The target was a fungal protein annotated as a hypervirulence associated protein with a TUDOR domain, and the chain used may be just one domain of it. Its site combined strands and loops, with small hydrophobic patches set among charged side chains. The binder was an antibody Fv, numbered sequentially along each chain. All structures and effects were computed from models of the interface, and none was measured by experiment.

Target sequence: MSSPKYMEGQKVEYHPIGGEHSSRTSTSTGKIIRVITEPDAAGSARVTVNASPHDPRYEIENDNTGKRSAVKEDNIERAIE

Starting heavy and light chains: VH: QVQLVQSGAEVKKPGSSVKVSCKASGGSLSYSPVSWVRQAPGQGLEWMGWIVQYFQKTNYAQKFQGRVIITADESSNTAYMELNSLKSEDTAVYYCAKNTHLTSRGPDSHSVFLLGIWGQGTMVTVSS VL: DIVLTQTPLSLPVSLGDQASISCRSSQSLVDSNGNNVLHWYLQKPGQSPKLLIYKASNRVSGVPDRFSGSGSGTDFTLKISRVEAEDLGVYFCSQSLQLFRYTFGAGTKLELK

Structure prediction before any mutation:
């Protein structure tokens, strides 16, 4: 399914930096603030993400740092709440 | 900025049903819950349930399970609440409300979700 | 369900009085990030509720500093240092500890003597 799997407010385990291969980064936990399905600026750095309904981005607030990053769905390991 | 506009007031007889609409403008309802909350005259606020439009996923308060049906139509960006088998105690203003998140500055910087955007309310009167 | 108990249910005041409203929760409202997820709304006659205070003590932008929220865990207080006519209405506490399963206190009607 290429449509969004996660909704706003869900807590998730995810990779905040890098690609979808987790071997290069540890996971973090955070809260989904927005589901982004069209091109928009996202994250603390306000980077434009080229999102669509079939290739969404998730703006996630990191539980430890409070910083926001926008990640692809493949960078989310699982919902934890 | 998102605004929620609800359908007009209704007068109903006991035993009938009511369906209240809640149309969003200025943003999509697709991926976040829309809640329905009611308030009987002179009483407090009572959460009834929510829907996430995209997933067509609902959650109902136990008190209303079996009598309430919450739906949403993606093409019209509208949520609906239908309450069946109406009784006089169902006389209330019915609100739709959308989740928003708020971030505080300083050491408690983590965001919280709450009901931040409310429709104007729909009075439903149930009388014989 | 988390039960919120507000006291008093009616609070008659004169303009200029200090007002104090209590909200007690049946369980701790501290989330996994250490935040107290207790919020205060004001509902003026004929209007929908409007958010005043979130996370126990954070004023929404535009809310006057005569409003202050305090408390933690299960016991929370909203204070108005000098009541003005525009402050009259019904105050509700609300919790958002459980994702999207909100509950509300019964409300406190702030009204003129």
């Amino acid at each position: 399914m290429s449509s969004p799997k996660y909704m706003e407010g869900q807590k998730v385990e995810y990779h905040p930096i890098g690609g979808e291969h987790s071997s290069r980064t540890s996971t973090s936990t955070g809260k989904i603030i927005r589901v982004i399905t069209e091109p928009d600026a996202a994250g603390s750095a306000r980077v434009t993400v080229n999102a669509s309904p079939h290739d969404p981005r998730y703006e996630i607030e990191n539980d430890n740092t409070g910083k926001r990053s926008a990640v692809k769905e493949d960078n989310i390991e699982r919902a934890i709440e | 900025q998102v605004q929620l506009v609800q359908s007009g007031a209704e007068v109903k007889k006991p035993g009938s049903s009511v369906k209240v609409s809640c149309k969003a403008s200025g943003g999509s309802l697709s991926y976040s819950p829309v809640s329905w909350v009611r308030q009987a005259p002179g009483q407090g606020l009572e959460w009834m349930g929510w829907i996430v439009q995209y997933f067509q996923k609902t959650n109902y308060a136990q008190k209303f399970q079996g009598r309430v049906i919450i739906t949403a139509d993606e093409s019209s960006n509208t949520a609906y609440m239908e309450l069946n088998s109406l009784k006089s105690e169902d006389t209330a203003v019915y609100y739709c409300a959308k989740n928003t998140h708020l971030t505080s500055r300083g050491p408690d910087s983590h965001s919280v979700f709450l009901l931040g955007i409310w429709g104007q309310g729909t009075m439903v009167t149930v009388s014989s | 369900d988390i039960v919120l108990t507000q006291t008093p249910l009616s609070l008659p005041v004169s303009l200029g009085d200090q007002a104090s409203i209590s909200c007690r929760s049946s369980q701790s409202l501290v989330d996994s990030n250490g935040n107290n997820v207790l919020h205060w709304y004001l509902q003026k006659p004929g209007q929908s509720p409007k958010l005043l205070i979130y996370k126990a003590s954070n004023r929404v932008s535009g809310v006057p500093d005569r409003f202050s929220g305090s408390g933690s865990g299960t016991d929370f207080t909203l204070k108005i240092s000098r009541v003005e006519a525009e402050d009259l209405g019904v105050y509700f506490c609300s919790q958002s500890l459980q994702l999207f399963r909100y509950t509300f206190g019964a409300g406190t009607k702030l009204e003129l003597k």

Binder residues are marked heavy or light, and all others belong to the target. At the start, heavy CDR-H1 and CDR-H2 covered the target's N-terminal stretch, S3 to E8, with heavy Y31 also reaching V35 and T37. Heavy CDR-H3 lay against target K31, I33, E61, D63 and R68, while the light chain touched M7, G9 and K11. Each candidate was built on, and compared with, the best design up to that point, called the parent sequence.

## Candidate 1

Next to the parent sequence, the heavy H110K + light N33A variant was predicted to bind the target better. In CDR-H3, heavy K110 kept the histidine's hydrogen bond to the backbone of target D63 but not its packing there. In CDR-L1, light A33 packed against D63, which the asparagine had only brushed, and light S32 moved its hydrogen bond from target K11 to D63. A lysine plausibly suited this acidic neighbourhood, although the two edits could not be judged separately. Both were carried forward.

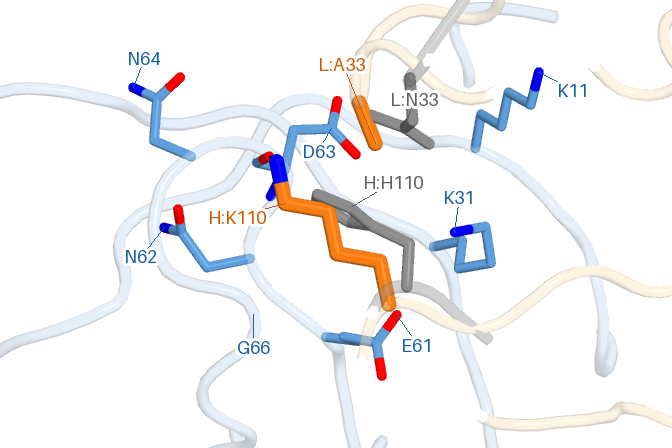
Heavy H110K + light N33A near target E61 and D63, with old side chains gray, new ones orange and target residues blue. Each close-up shows one of several predicted models, with close polar atoms joined by dashes; a bond that most other predictions lack is treated as absent in the text.

## Candidate 2

With heavy F113V + light L97M, the modelled interaction was strongly disfavoured, and no reliable pose emerged. The ring of heavy F113, in CDR-H3, had rested on target E8, G9, K31 and I33, whereas light L97 in CDR-L3 had only grazed K11 and E81. Valine was probably too short to cover the ring's patch, though the methionine may have contributed. Neither edit was kept.

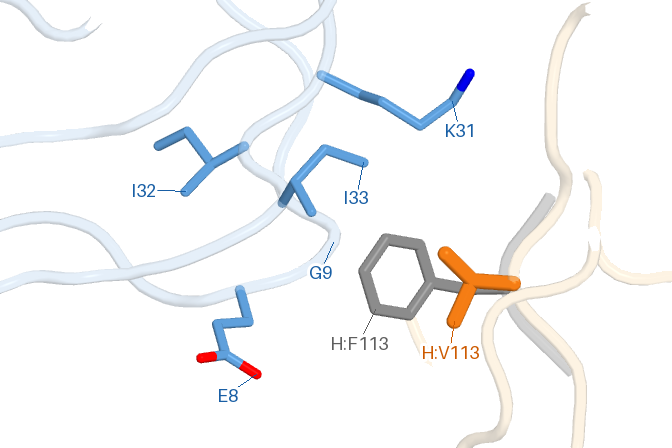
Heavy F113V beside target E8, G9, K31 and I33, with the variant laid onto the parent's pose.

## Candidate 3

The heavy K110P + heavy S111Y variant lost predicted affinity and was set aside. Heavy S111 in CDR-H3 had hydrogen-bonded to target K31 and E61 through its backbone, and to E61 and R68 through its hydroxyl. Tyrosine exchanged this network for packing on target I33. Proline, which has no backbone NH and restricts a loop's shape, lost the lysine's bond to D63. New hydrogen bonds from heavy S32 and heavy S109 apparently did not compensate.

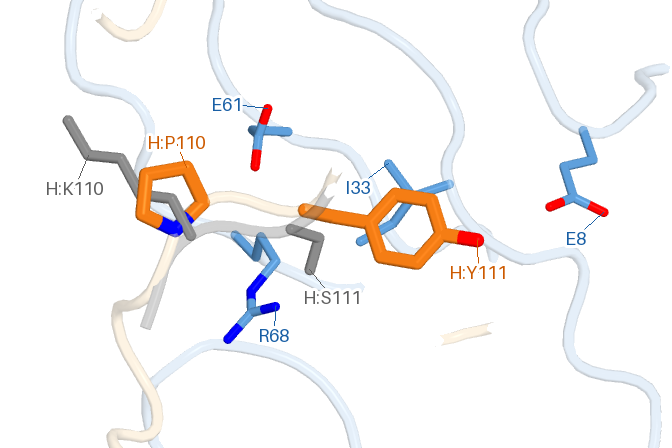
Heavy K110P + heavy S111Y near target I33, E61 and R68, with the old binder laid onto the new pose.

## Candidate 4

Heavy F113T + light A33R was expected to bind worse than the parent sequence. Heavy T113 replaced the ring's broad packing with a hydrogen bond to target K31. Light R33 formed salt bridges with target E61 and D63, but also brought its positive charge close to K31, and light S32 lost its bond to D63. Lost packing and charge repulsion may have outweighed the new polar contacts. The parent sequence stayed.

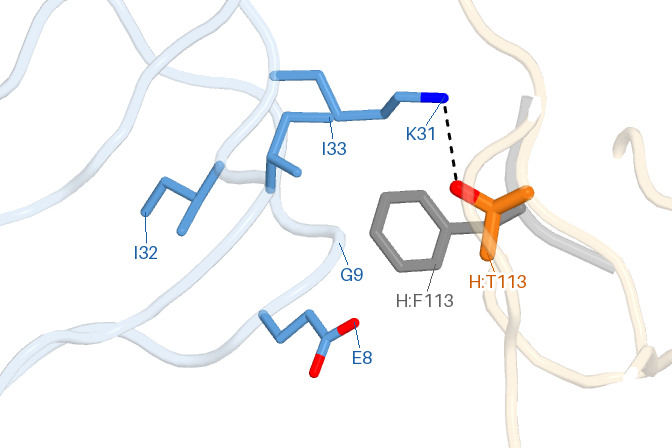
Heavy F113T among target E8, G9, K31, I32 and I33.

## Candidate 5

Under heavy K110E + light A33S + light L99I, the computed interaction was heavily disfavoured, leaving no dependable pose. In the parent sequence, the first two positions had contacted target D63, and light L99 in CDR-L3 had packed on Q10. Glutamate near the acidic E61 and D63 was a likely source of repulsion, but the two milder edits could not be cleared. All three were dropped.

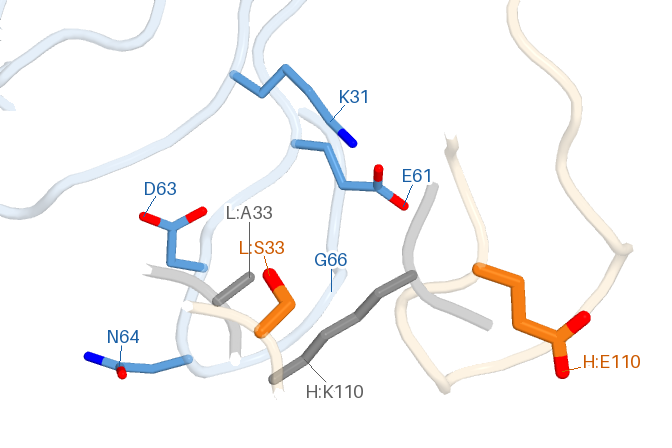
Heavy K110E + light A33S near target K31, E61 and D63.

## Candidate 6

The heavy S111G + light L99K variant roughly kept its predicted affinity. Heavy G111 gave up the hydroxyl's bonds to target E61 and R68 but preserved the backbone bonds to K31 and E61. Light K99 traded packing on target Q10 for a salt bridge with E81, while light S32 and light A33 lost their hold on D63. Either the hydroxyl mattered less than the backbone or the salt bridge offset its loss. With no clear gain, the parent sequence was retained.

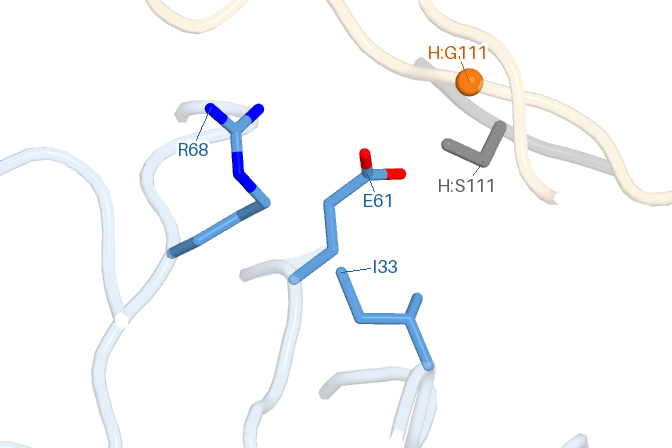
Heavy S111G beside target I33, E61 and R68.

## Candidate 7

Compared with the parent sequence, heavy Y54K + heavy F113Y + light L99D was predicted to bind far worse, and it could not be placed with confidence. Lysine removed a CDR-H2 ring that had packed on target P4. Tyrosine added a hydroxyl to the closely packed heavy F113 ring, and aspartate put a negative charge where leucine had touched Q10, within possible reach of target E81. Any of these could have been responsible, and none was kept.

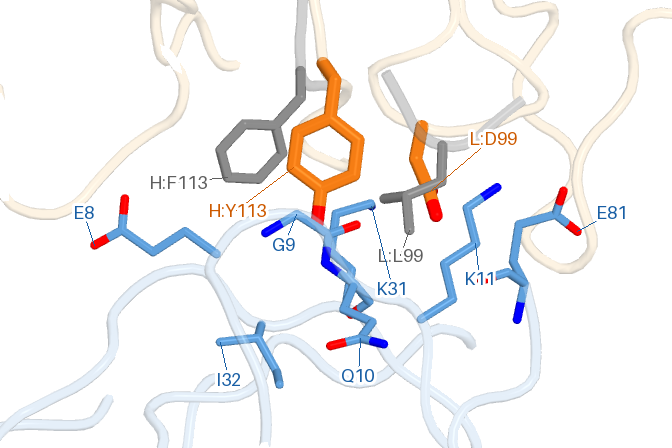
Heavy F113Y + light L99D near target G9, Q10, K31 and E81, with the variant laid onto the parent's pose.

## Candidate 8

For heavy S111D + light N35W, the model strongly disfavoured the interaction and gave no trustworthy pose. Aspartate placed a carboxylate where serine had bonded to target E61, inviting repulsion despite the nearby R68. Tryptophan added considerable bulk at a CDR-L1 position that had scarcely touched target K31. Charge, crowding or both may have been at work, and the pair was discarded.

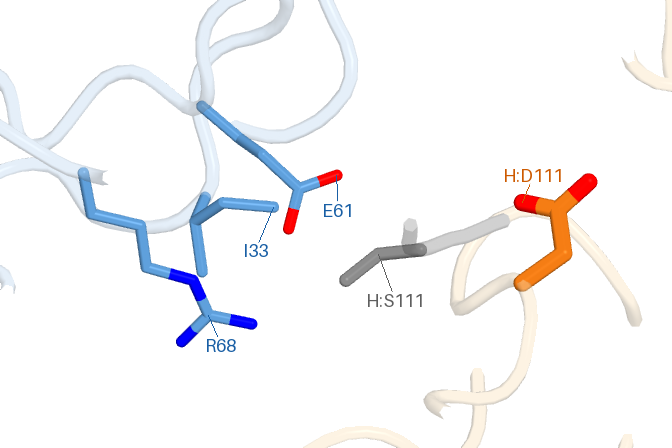
Heavy S111D beside target E61 and R68, with the variant laid onto the parent's pose.

## Candidate 9

The heavy Y54Q + heavy K57P + heavy S111N variant lost much of its predicted affinity, along with any well-defined pose. Glutamine removed the ring on target P4, and proline could have distorted CDR-H2 at a position only skimming M7. Asparagine can hydrogen-bond but is larger than serine, so it may not have fitted between target E61 and R68. The parent sequence was unchanged.

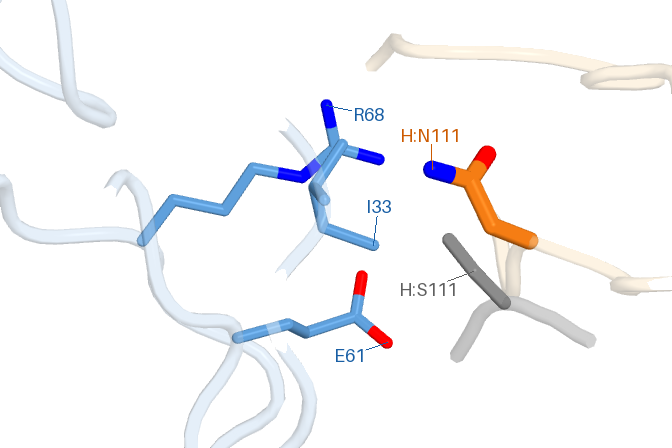
Heavy S111N beside target E61 and R68, with the variant laid onto the parent's pose.

## Candidate 10

Next to the parent sequence, heavy Y31L + heavy F113L bound worse in the model. Heavy Y31 in CDR-H1 had packed on target E8, V35 and T37 and hydrogen-bonded to T37, whereas leucine packed only on P4. Heavy L113 made just glancing contact with target E8 and G9. Hydrophobicity alone seemed a poor substitute for broad, flat rings, although the loss could not be divided between the two. Both aromatic residues stayed.

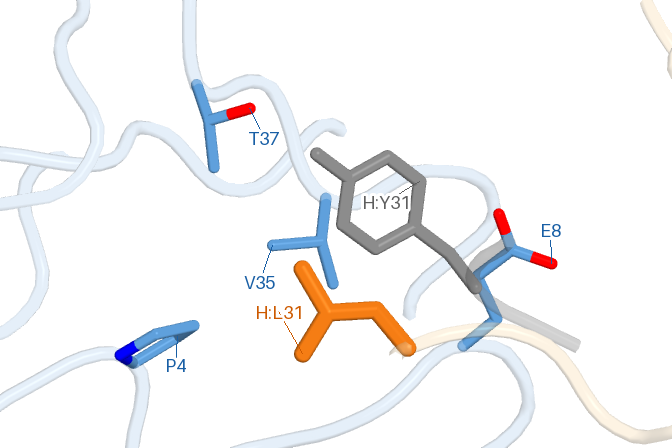
Heavy Y31L near target P4, E8, V35 and T37.

## Candidate 11

Under heavy S109A + heavy S111K, the predicted interaction was sharply disfavoured, and no convincing pose was found. Heavy S109 in CDR-H3 had been only in slight contact with target E61. Lysine at heavy 111 might have paired with E61, but it was much longer than serine and shared the charge of target K31 and R68. That made it the likelier cause, though unproven. Neither edit went forward.

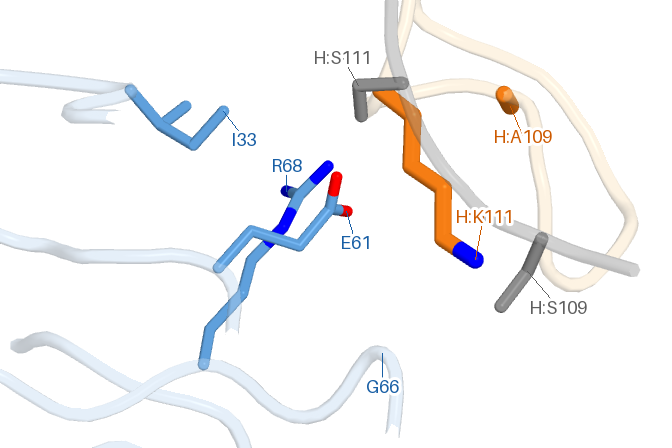
Heavy S109A + heavy S111K near target E61, G66 and R68.

## Candidate 12

The heavy S111Y + light S32N variant was computed to lose affinity and was not kept. The pose shifted, with heavy Y111 packing on target I33 and hydrogen-bonding to E8, I33 and R68, while the serine's bonds to K31 and E61 disappeared. Light N32 lost the hydrogen bond to target D63, as did heavy K110. The tyrosine appeared to find room only by displacing the binder from its earlier contacts.

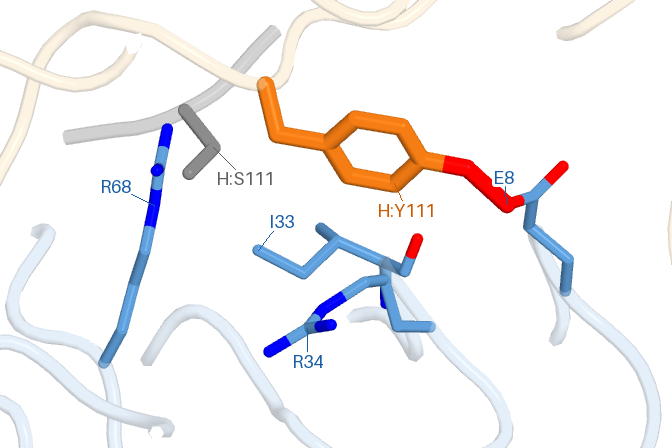
Heavy S111Y near target E8, I33 and R68, with the old binder laid onto the new pose.

## Candidate 13

Heavy S32T + heavy Y54S + heavy D108G was predicted to bind better than the parent sequence. In CDR-H1, heavy T32 hydrogen-bonded to target E8, where serine had only packed. Heavy S54 gave up the contact with target P4, which heavy Y31 picked up. In CDR-H3, heavy G108 lightly touched target N64, T65 and G66, where aspartate had made no lasting contact. Neighbouring heavy S109 gained hydrogen bonds to K31 and E61, although heavy K110 lost its bond to D63.

Glycine may have let the loop settle while removing a negative charge near an acidic surface, but no edit could be credited alone. All three entered the parent sequence.

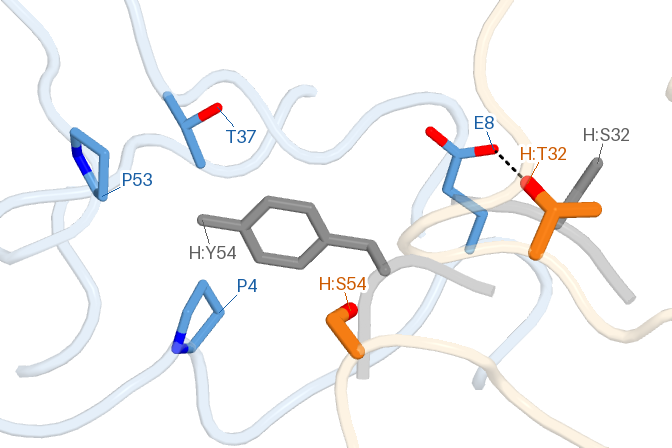
Heavy S32T + heavy Y54S near target P4, E8 and T37.

## Candidate 14

With heavy P33A + heavy Q53M, the modelled interaction was favoured. Heavy P33 in CDR-H1 had just grazed target E8, and alanine made no steady contact. Neither glutamine nor methionine at heavy 53, in CDR-H2, engaged the target. Nearby, heavy T32 gained a hydrogen bond to the E8 backbone, while heavy S109 lost packing on E61. The edited residues' own contacts did not explain the gain, which may have come from a change in loop shape. Both edits were carried forward.

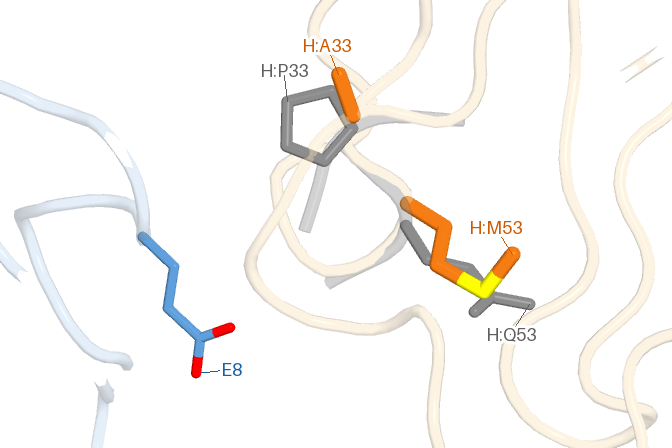
Heavy P33A + heavy Q53M, shown with target E8.

## Candidate 15

The heavy H101Y + light L99V variant lost predicted affinity. In CDR-H3, heavy Y101 packed on target I33 just as histidine had. The shorter light V99 kept target G9 but exchanged Q10 for K11, and heavy T32 lost its bond to the E8 backbone. These small changes offered only a partial explanation, and the parent sequence stood.

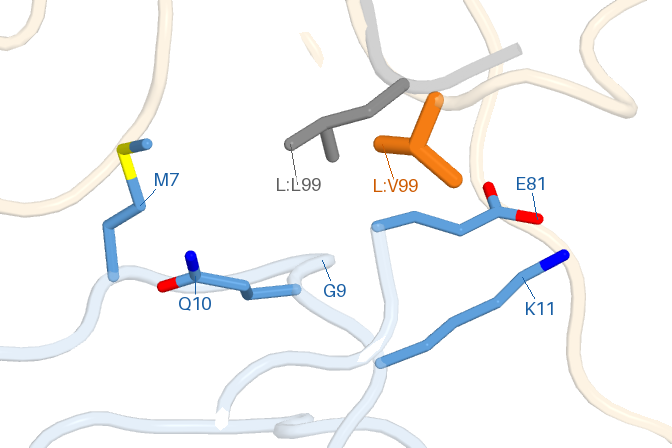
Light L99V near target G9, Q10 and K11.

## Candidate 16

Against the parent sequence, heavy K110H + light A33S was expected to bind far worse. Heavy K110 had bonded to target E61 through its backbone, whereas histidine bonded to the backbones of N62, D63 and G66 and packed on G66. Light S33 added a hydrogen bond to D63, while heavy T32 lost its bond to the E8 backbone. The contacts did not account for so large a drop, though losing a positive charge near target E61 and D63 may have contributed. The edits were not adopted.

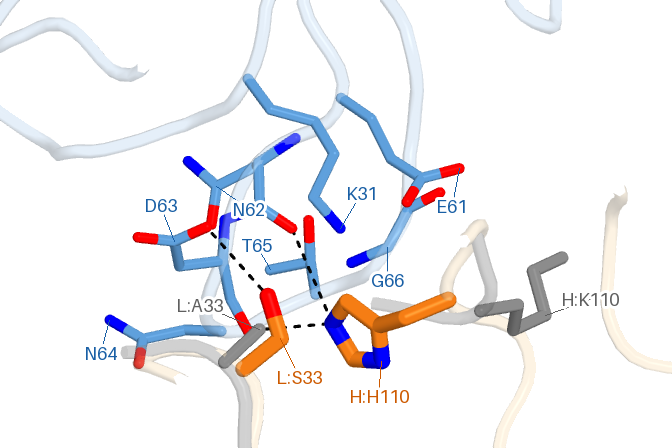
Heavy K110H + light A33S beside target E61, N62, D63 and G66.

## Candidate 17

Under heavy S109R + heavy S111R + light Q98F, the computed interaction was strongly disfavoured, with no reliable pose. The two serines had hydrogen-bonded to target K31 and E61, and heavy S111 also to R68. Arginines probably crowded this space and repelled its basic residues. Light Q98 in CDR-L3 had made no steady contact, so the part played by phenylalanine was unclear. None of these edits was kept.

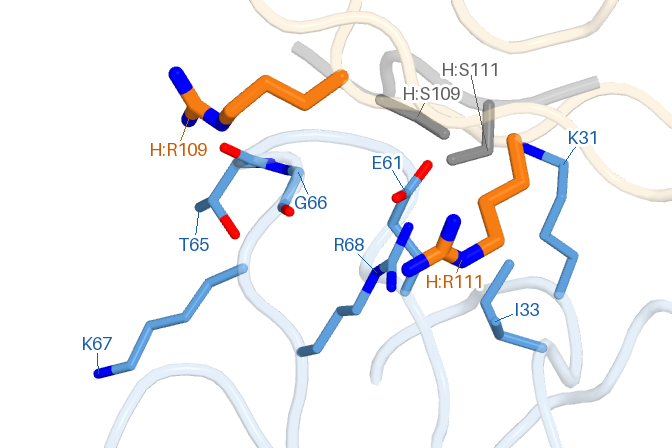
Heavy S109R + heavy S111R near target K31, E61 and R68, with the variant laid onto the parent's pose.

## What the predictions favoured

The best design was candidate 14, with a confidently modelled interface and far better predicted binding than the start. It carried heavy S32T + P33A + Q53M + Y54S + D108G + H110K, together with light N33A.

Final heavy and light chains: VH: QVQLVQSGAEVKKPGSSVKVSCKASGGSLSYTAVSWVRQAPGQGLEWMGWIVMSFQKTNYAQKFQGRVIITADESSNTAYMELNSLKSEDTAVYYCAKNTHLTSRGPGSKSVFLLGIWGQGTMVTVSS VL: DIVLTQTPLSLPVSLGDQASISCRSSQSLVDSAGNNVLHWYLQKPGQSPKLLIYKASNRVSGVPDRFSGSGSGTDFTLKISRVEAEDLGVYFCSQSLQLFRYTFGAGTKLELK

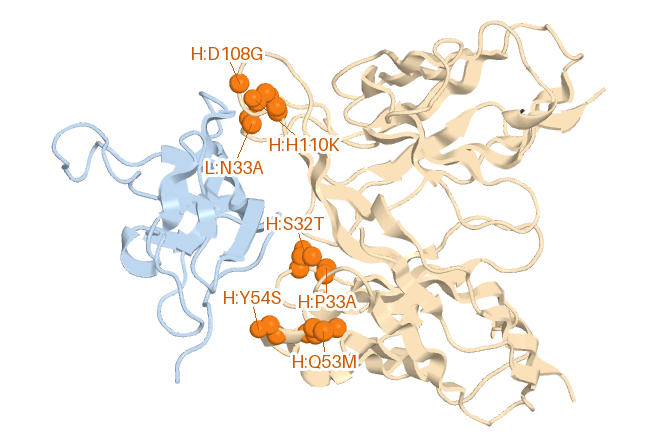
The whole final complex, with the target pale blue, the binder pale orange and side chains that differ from the start as orange spheres.

The predictions favoured aromatic rings over the target's packing surfaces: heavy F113 on E8, G9 and K31 to I33, and heavy Y31 on P4, E8, V35 and T37. Every candidate replacing either ring fared worse, though always with other edits present. Heavy F55, heavy V52 and light F100 covered target M7 and its neighbours but were never varied. The ring at heavy 54 was dispensable, at least alongside heavy T32 and heavy G108.

At the charged cluster of target K31, E61 and R68, the models favoured small residues able to hydrogen-bond at close range, namely serine at heavy 109 and heavy 111. Glycine was tolerated at heavy 111, but every candidate with a larger residue there lost predicted affinity. Around target D63, the preferred combination was heavy K110, light S32 and light A33, and at E8 it included a hydrogen bond from heavy T32.

Taken together, the predictions argued against shrinking the heavy Y31 and heavy F113 rings, adding bulk or charge at heavy 111, and placing acidic side chains beside target E61 and D63. Extra hydrogen bonds or salt bridges did not by themselves make a better design.